The target is a sigma-70 family RNA polymerase sigma factor, possibly a single domain of it. The site is mostly helical, with exposed hydrophobic side chains bordered by acidic residues and a basic patch nearby.

Target sequence: MTCTANLIKSTASMCWESVDEILCQAFYIKNTLIMGKSNSARIEEWIKSKGVVDRCCSGLSQHDWHANSAMVLCRVENILNDIEWALIKAEYGYDLSGIIDLTNYVLDRDSYIQPLECDALLEYLFLKNRTYTQMQDKFNFSAPKLNRKLRHIKTIINKLHCDCISKLDGQINED

Starting 73-residue minibinder: SKLLSEFLARMEKARNYFEKTLKQILAVAEDPSLPPDPDDAGDPVEQKLENLIEWLVFRIARIIQKYIDKANQ

Predicted complex (target, then binder):
């Protein structure tokens, strides 16, 4: 997962866990099917194999893993507004249930992105539900045009993402 | 009341984006020398209108579903 690759990059955390790592772990556990005892071992092995260090994950049962992830995600949802939560679900959970709010956020801040294309561009970025060529064909975009559309959206999303991470930094770890 | 207020705000935004896009499509249909986006493909006006209506239908459905989901929390 691309989330795991970012574990060492944050130095703002007072522990080994960055906000990015916490969110990646919480959503990975949430999305993992419950399969009894073997599922708990699989989650622990996944965390270790990706280089993720989380002191609170060692030796936990499947129930404990899911309870901890539910608590973390509930806390994050309570801290963030609807737009910020929509981004976090998309980025870390492959969940675009908040696409309305993300699209409105993008369209309010950029005139180059058109309403007809914005949902699909966000789906491409967060879900990879279409190939690059399929995106070109859907809207008859040249490669330079699609690259410009994606750059415009990424600029807006990256700023919102940084704001979300800053807002969450320290709050998740200090509870 | 907050839930209804948020629902109405999302519906209003959808209407505004629909109206803006509709006006752009009709302006090009009336004067073909006025492309609204120089990078835009030259899809027929009928196809653009069909895509806009489809967009609105899916947008409204998503707004309604978000209202239902929040009401059930």
């Amino acid at each position: 997962m691309t989330c795991t690759a970012n574990l060492i990059k944050s130095t703002a955390s007072m522990c080994w866990e960055s906000v990015d790592e916490i969110l990646c772990q919480a959503f990975y556990i949430k999305n993992t099917l419950i399969m009894g005892k073997s599922n708990s071992a699989r989650i622990e092995e996944w965390i270790k194999s990706k280089g993720v260090v989380d002191r609170c994950c060692s030796g936990l049962s499947q129930h404990d893993w899911h309870a901890n992830s539910a608590m973390v995600l509930c806390r994050v949802e309570n801290i963030l507004n609807d737009i910020e939560w929509a981004l976090i679900k998309a980025e870390y959970g492959y969940d675009l249930s908040g696409i309305i709010d993300l699209t409105n956020y993008v369209l309010d801040r950029d005139s180059y992105i058109q309403p007809l294309e914005c949902d699909a561009l966000l789906e491409y970025l967060f879900l990879k539900n279409r190939t690059y060529t399929q995106m070109q064909d859907k809207f008859n975009f040249s490669a330079p045009k699609l690259n410009r559309k994606l750059r415009h959206i990424k600029t807006i999303i990256n700023k919102l993402h940084c704001d979300c991470i800053s807002k969450l930094d320290g709050q998740i770890n200090e509870d | 009341s907050k839930l209804l207020s948020e629902f109405l705000a999302r519906m209003e935004k959808a209407r505004n984006y629909f109206e803006k896009t509709l006006k752009q499509i009709l302006a090009v249909a009336e004067d073909p020398s006025l492309p609204p986006d120089p990078d835009d493909a030259g899809d027929p006006v009928e196809q653009k209108l069909e895509n806009l209506i489809e967009w609105l239908v899916f947008r409204i459905a998503r707004i309604i579903q978000k209202y239902i989901d929040k009401a059930n929390q």

Two binder helices lie across target I100, L107, P115 and L116, presenting basic side chains to target D82, D101, D108, D119 and E123. The binder's connecting loop reaches target K145. All structures and binding outcomes described here are predicted by computation, and none is measured.

## Candidate 1: E6Y/Y17M

Both replacements fall in binder helix 1. E6 sits near the like-charged target D82, while Y17 rests against target L107 and P115 and hydrogen-bonds to D108. The pair is disfavored by the calculation relative to the starting design. No reliable pose emerges, and the two effects cannot be separated.

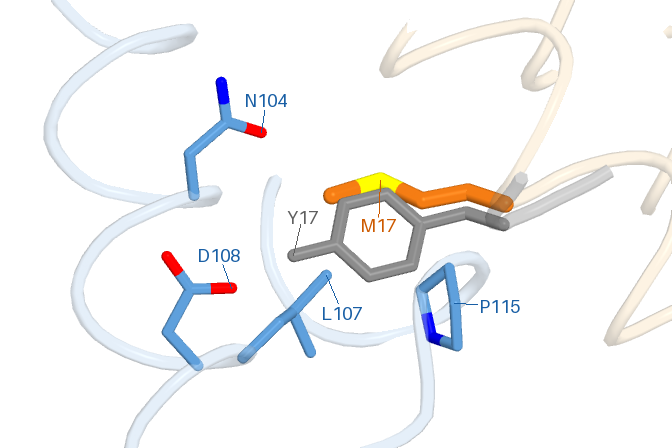
Y17M is shown with the old side chain in gray, the new one in orange, and target N104, L107, D108 and P115 in blue. Each close-up shows one of several predicted models, with close polar atoms joined by dashes; the text follows the consensus of the predictions, so the two can differ.

## Candidate 2: K13Y

Tyrosine replaces binder K13, a helix 1 residue that touches target N104 and forms a salt bridge with D108. The calculation disfavors this candidate. The binder cannot be placed with confidence, perhaps because this background depends on the lysine's charge pair.

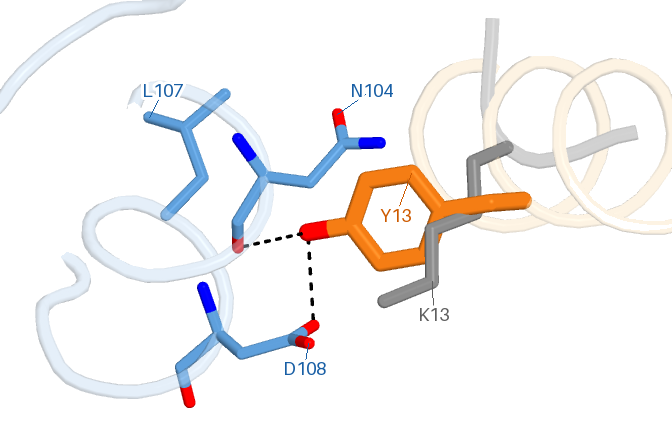
K13Y is shown with target N104, L107 and D108.

## Candidate 3: E6G/L52I

Binder E6, beside target D82, becomes glycine, and helix 2 residue L52, which only grazes target L116, becomes isoleucine. The combination is disfavored. Its binding mode is uncertain. Both new residues have lower helix propensity than those they replace, so either might unsettle the binder.

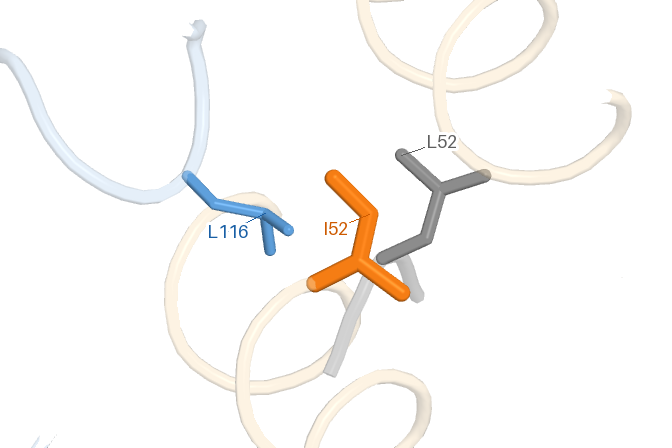
L52I is shown with target L116.

## Candidate 4: E6R

This replacement reverses the charge of binder E6 next to the acidic target D82. It is disfavored by the calculation. No dependable pose is available to explain why removing an apparent repulsion does not help.

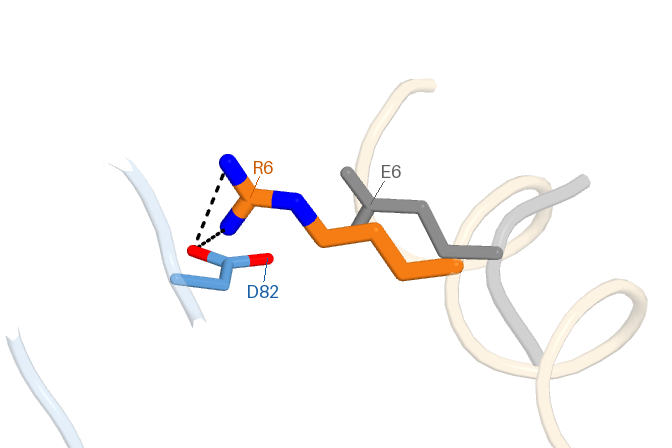
E6R is shown with target D82.

## Candidate 5: R10W/R59V

Two binder arginines that lean on target I100 become hydrophobic. R10 in helix 1 pairs with target D82 and D101, and R59 in helix 2 pairs with target D119 and touches T103. The calculation disfavors the double replacement. The complex is poorly defined, plausibly because the salt bridges are gone, although neither change is isolated here.

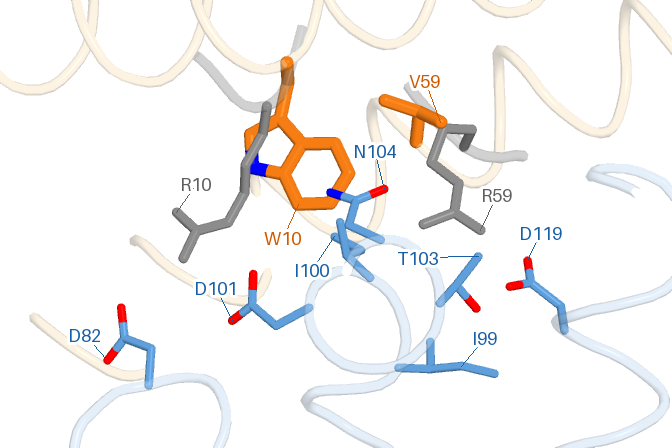
R10W/R59V is laid onto the earlier design's pose, with target D82, I99, I100, D101, T103, N104 and D119.

## Candidate 6: W55M

Methionine replaces binder W55 in helix 2, which covers target P115 and L116 and hydrogen-bonds to the P115 backbone. The candidate is disfavored, leaving the starting sequence as the best design so far. The prediction settles on no trustworthy pose. Methionine lacks both the broad ring and its NH donor, and either may matter.

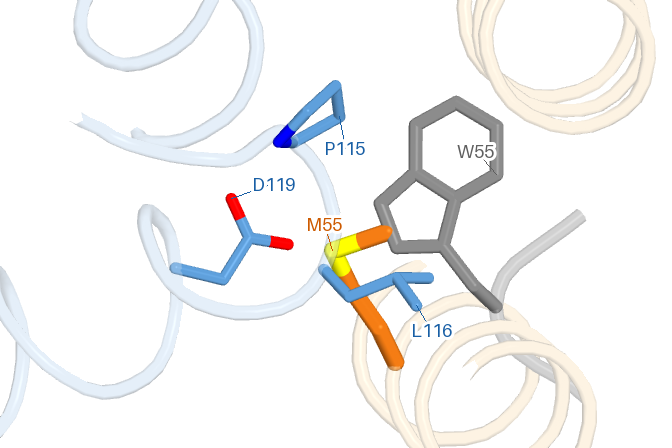
W55M is shown with target P115, L116 and D119.

## Candidate 7: Y17R

Binder Y17, which contacts target L107 and P115 and hydrogen-bonds to D108, becomes arginine. The calculation strongly favors this candidate, and it becomes the best design so far.

R17 keeps both nonpolar contacts and forms a salt bridge with target D108, probably suiting the spot because it combines a long aliphatic stem with a charged tip. Elsewhere, binder N51 and E54 reach target L116, and binder W55 hydrogen-bonds to target D119. The binder also loses the links from its R10, T21 and K66 to target D82, L116 and D101, respectively.

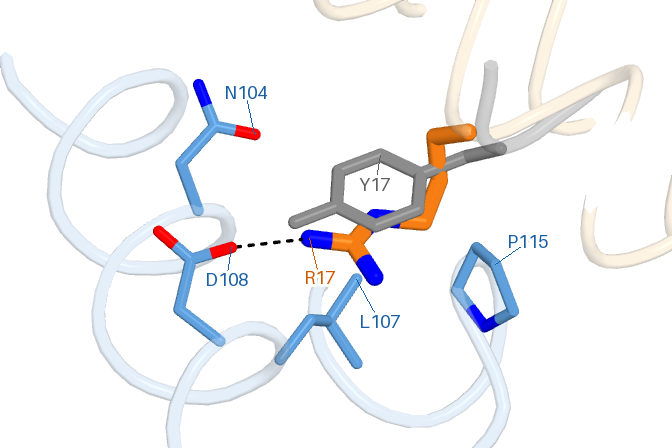
Y17R is shown with target N104, L107, D108 and P115.

## Candidate 8: N51L

Leucine replaces binder N51, a helix 2 residue lying against target L116. Compared with the Y17R design, the result is strongly disfavored. L51 contacts target K138 and F139 instead, binder E54 also leaves L116, and several interface hydrogen bonds rearrange. The leucine may draw this part of helix 2 away from its seat on the target.

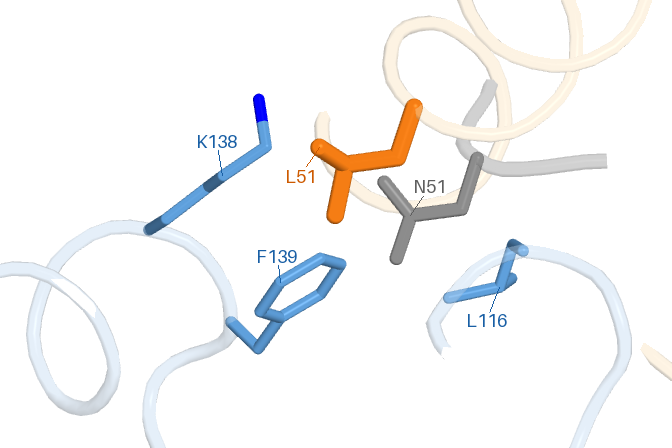
N51L is shown with target L116, K138 and F139.

## Candidate 9: R10V

Binder R10, now touching target I100 and paired with D101, becomes valine. The calculation disfavors this by a wide margin. No convincing pose remains, which suggests that a short, neutral side chain cannot stand in for the arginine's reach and charge.

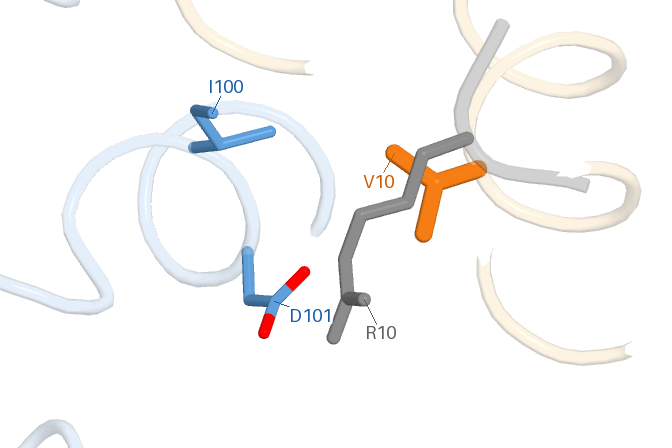
R10V is shown with target I100 and D101.

## Candidate 10: D39R

Arginine replaces D39 in the binder loop. The aspartate touches and hydrogen-bonds to target Y112, pairs with target R148, and makes a backbone hydrogen bond to target K145. The reversal is disfavored. R39 retains only its packing against Y112, and binder R59 loses contact with target T103. A positive charge is probably a poor match for this basic patch.

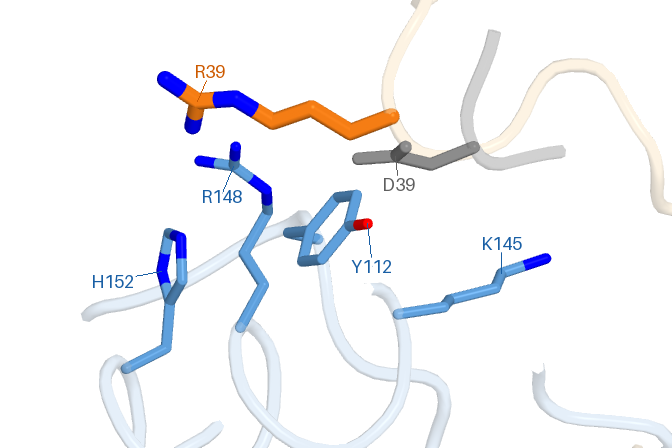
D39R is shown with target Y112, K145, R148 and H152.

## Candidate 11: K13Y

In the Y17R design, binder K13 makes only glancing contact with target N104 and D108, and here it becomes tyrosine. The replacement is strongly favored by the calculation and is carried forward.

Y13 lies against both target residues and hydrogen-bonds to D108 and the N104 backbone, while binder R59 loses its contact with target T103. Candidate 2 makes the same replacement with the opposite result, so the outcome depends on position 17. With R17 supplying the charge pair to D108, position 13 is presumably free to contribute a ring.

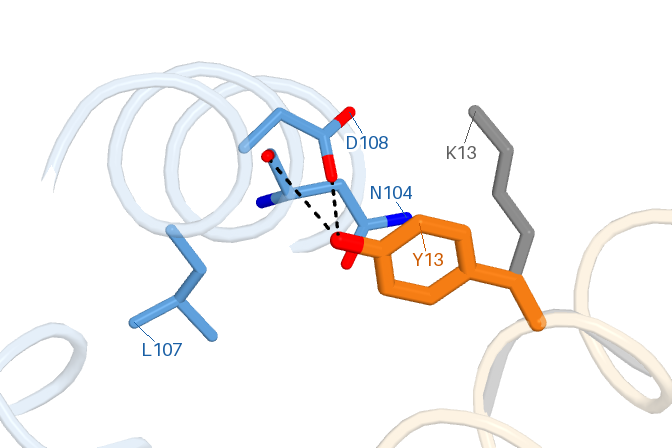
K13Y is shown with target N104, L107 and D108.

## Candidate 12: P35A/F58L

Alanine replaces binder loop residue P35, which has no persistent target contact, and leucine replaces F58 in helix 2, which brushes target L116. The calculation favors the pair, and both join the best design so far.

Neither new side chain engages the target more than the old one. However, binder D37 gains contact with target Y112, and binder D40 pairs with target K149. Removing the proline might let the loop settle differently, but the gain cannot be assigned to either replacement alone.

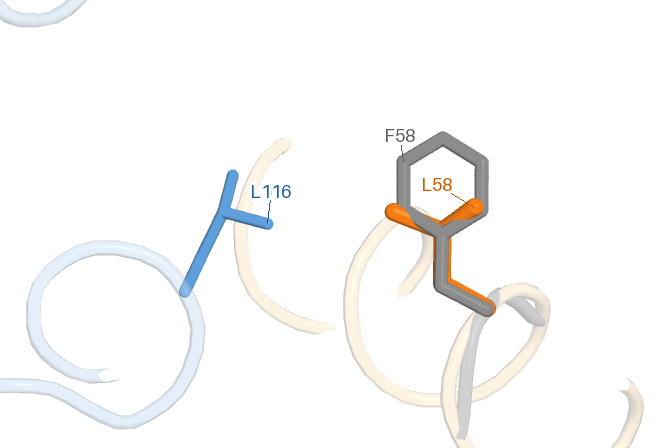
F58L is shown with target L116.

## Candidate 13: D37E

Binder loop residue D37, which touches and hydrogen-bonds to target Y112 and pairs with R148, grows by one methylene. The calculation is essentially indifferent, so D37 stays. E37 keeps the salt bridge and hydrogen-bonds to target H152 instead of Y112. Other binder contacts form, but D40 loses target K149. With the charge preserved, these exchanges appear to cancel.

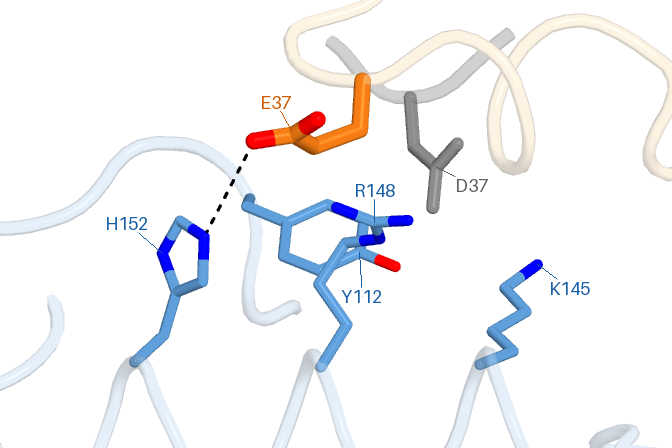
D37E is shown with target Y112, K145, R148 and H152.

## Candidate 14: R17Y

Binder R17, lying along target L107 and P115 and paired with D108, reverts to tyrosine. This candidate is disfavored. Y17 hydrogen-bonds to target D108 and the N104 backbone, while binder Y13 loses those same bonds. The two tyrosines seem to compete for partners, and neither offers a salt bridge, a reading that also fits candidate 2.

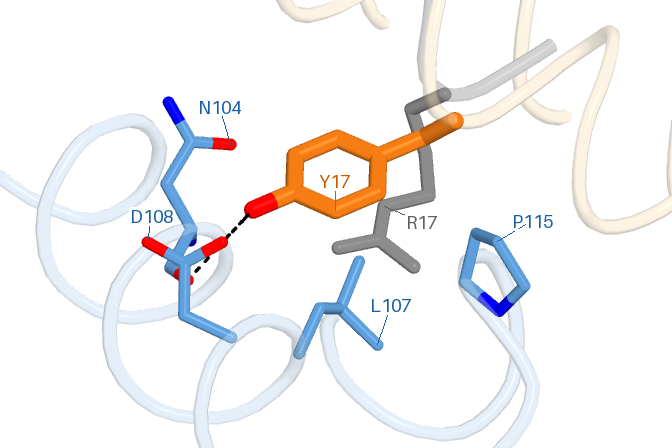
R17Y is shown with target N104, L107, D108 and P115.

## Candidate 15: R10K/R59K

Lysines replace two binder arginines that touch target I100. R10 also pairs with target D101, and R59 pairs with target D119 and hydrogen-bonds to N104. The calculation disfavors the exchange.

K10 keeps its salt bridge but no longer rests on I100. K59 hydrogen-bonds to N104 and the I100 backbone, but loses its packing and the D119 pair. Charge alone appears insufficient, although the cost at each position is unresolved.

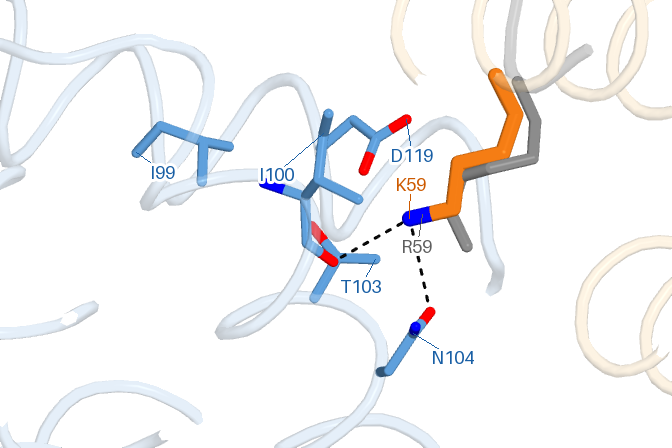
R59K is shown with target I99, I100, T103, N104 and D119.

## Candidate 16: E6R/N51M

Binder E6, near target D82, becomes arginine, and binder N51, against target L116, becomes methionine. Together they are disfavored by the calculation. R6 pairs with D82, and M51 touches target L116 and F139. However, binder D40, D43 and E54 lose their salt bridges to target K149, K145 and K138, respectively. These losses may outweigh the local gains, and either replacement could be responsible.

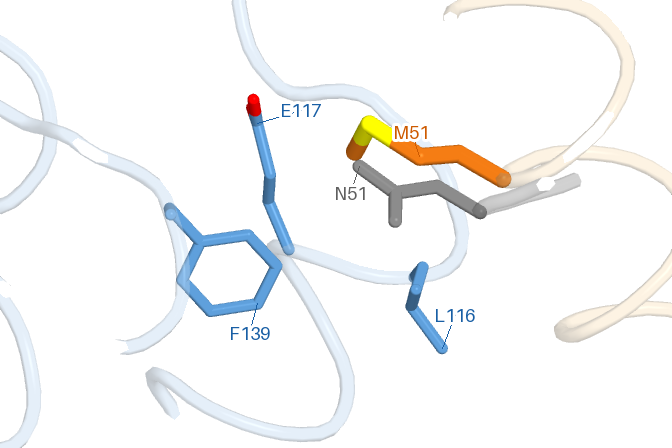
N51M is shown with target L116, E117 and F139.

## Overall design and target preferences

The best design overall is candidate 12, which carries K13Y/Y17R/P35A/F58L. It is strongly favored over the start, and its interface is predicted with confidence.

Final sequence: SKLLSEFLARMEYARNRFEKTLKQILAVAEDPSLAPDPDDAGDPVEQKLENLIEWLVLRIARIIQKYIDKANQ

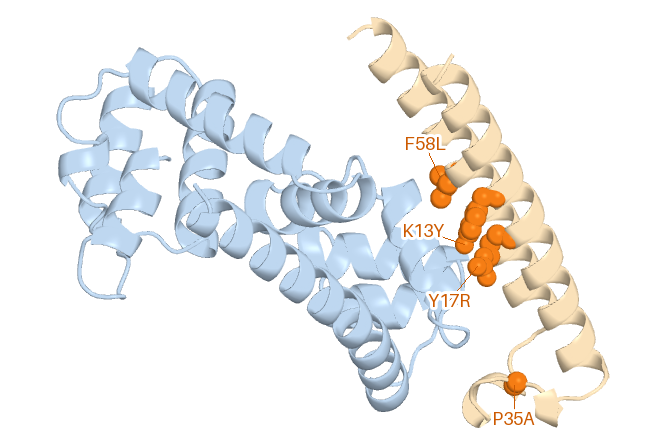
The final complex is shown with the target in pale blue, the binder in pale orange, and side chains that differ from the start as orange spheres.

The predictions favor a binder that covers the target's hydrophobic residues while pairing with the acids beside them. Arginines at binder positions 10, 17, 59 and 62 do both, reaching target D101, D108, D119 and E123. Tyrosine is favored at binder position 13 when position 17 is arginine. In helix 2, the preferred arrangement keeps tryptophan at 55 over target P115 and L116, and the small, polar asparagine at 51. Acidic loop residues at binder positions 37, 39, 40 and 43 complement target K145, R148 and K149, with either aspartate or glutamate accepted at 37.

The predictions argue against tyrosines at both binder positions 13 and 17, valine at 10, lysines at both 10 and 59, arginine at 39, leucine at 51 and methionine at 55. No candidate that replaces binder E6 is favored, despite its like-charged neighbor on the target.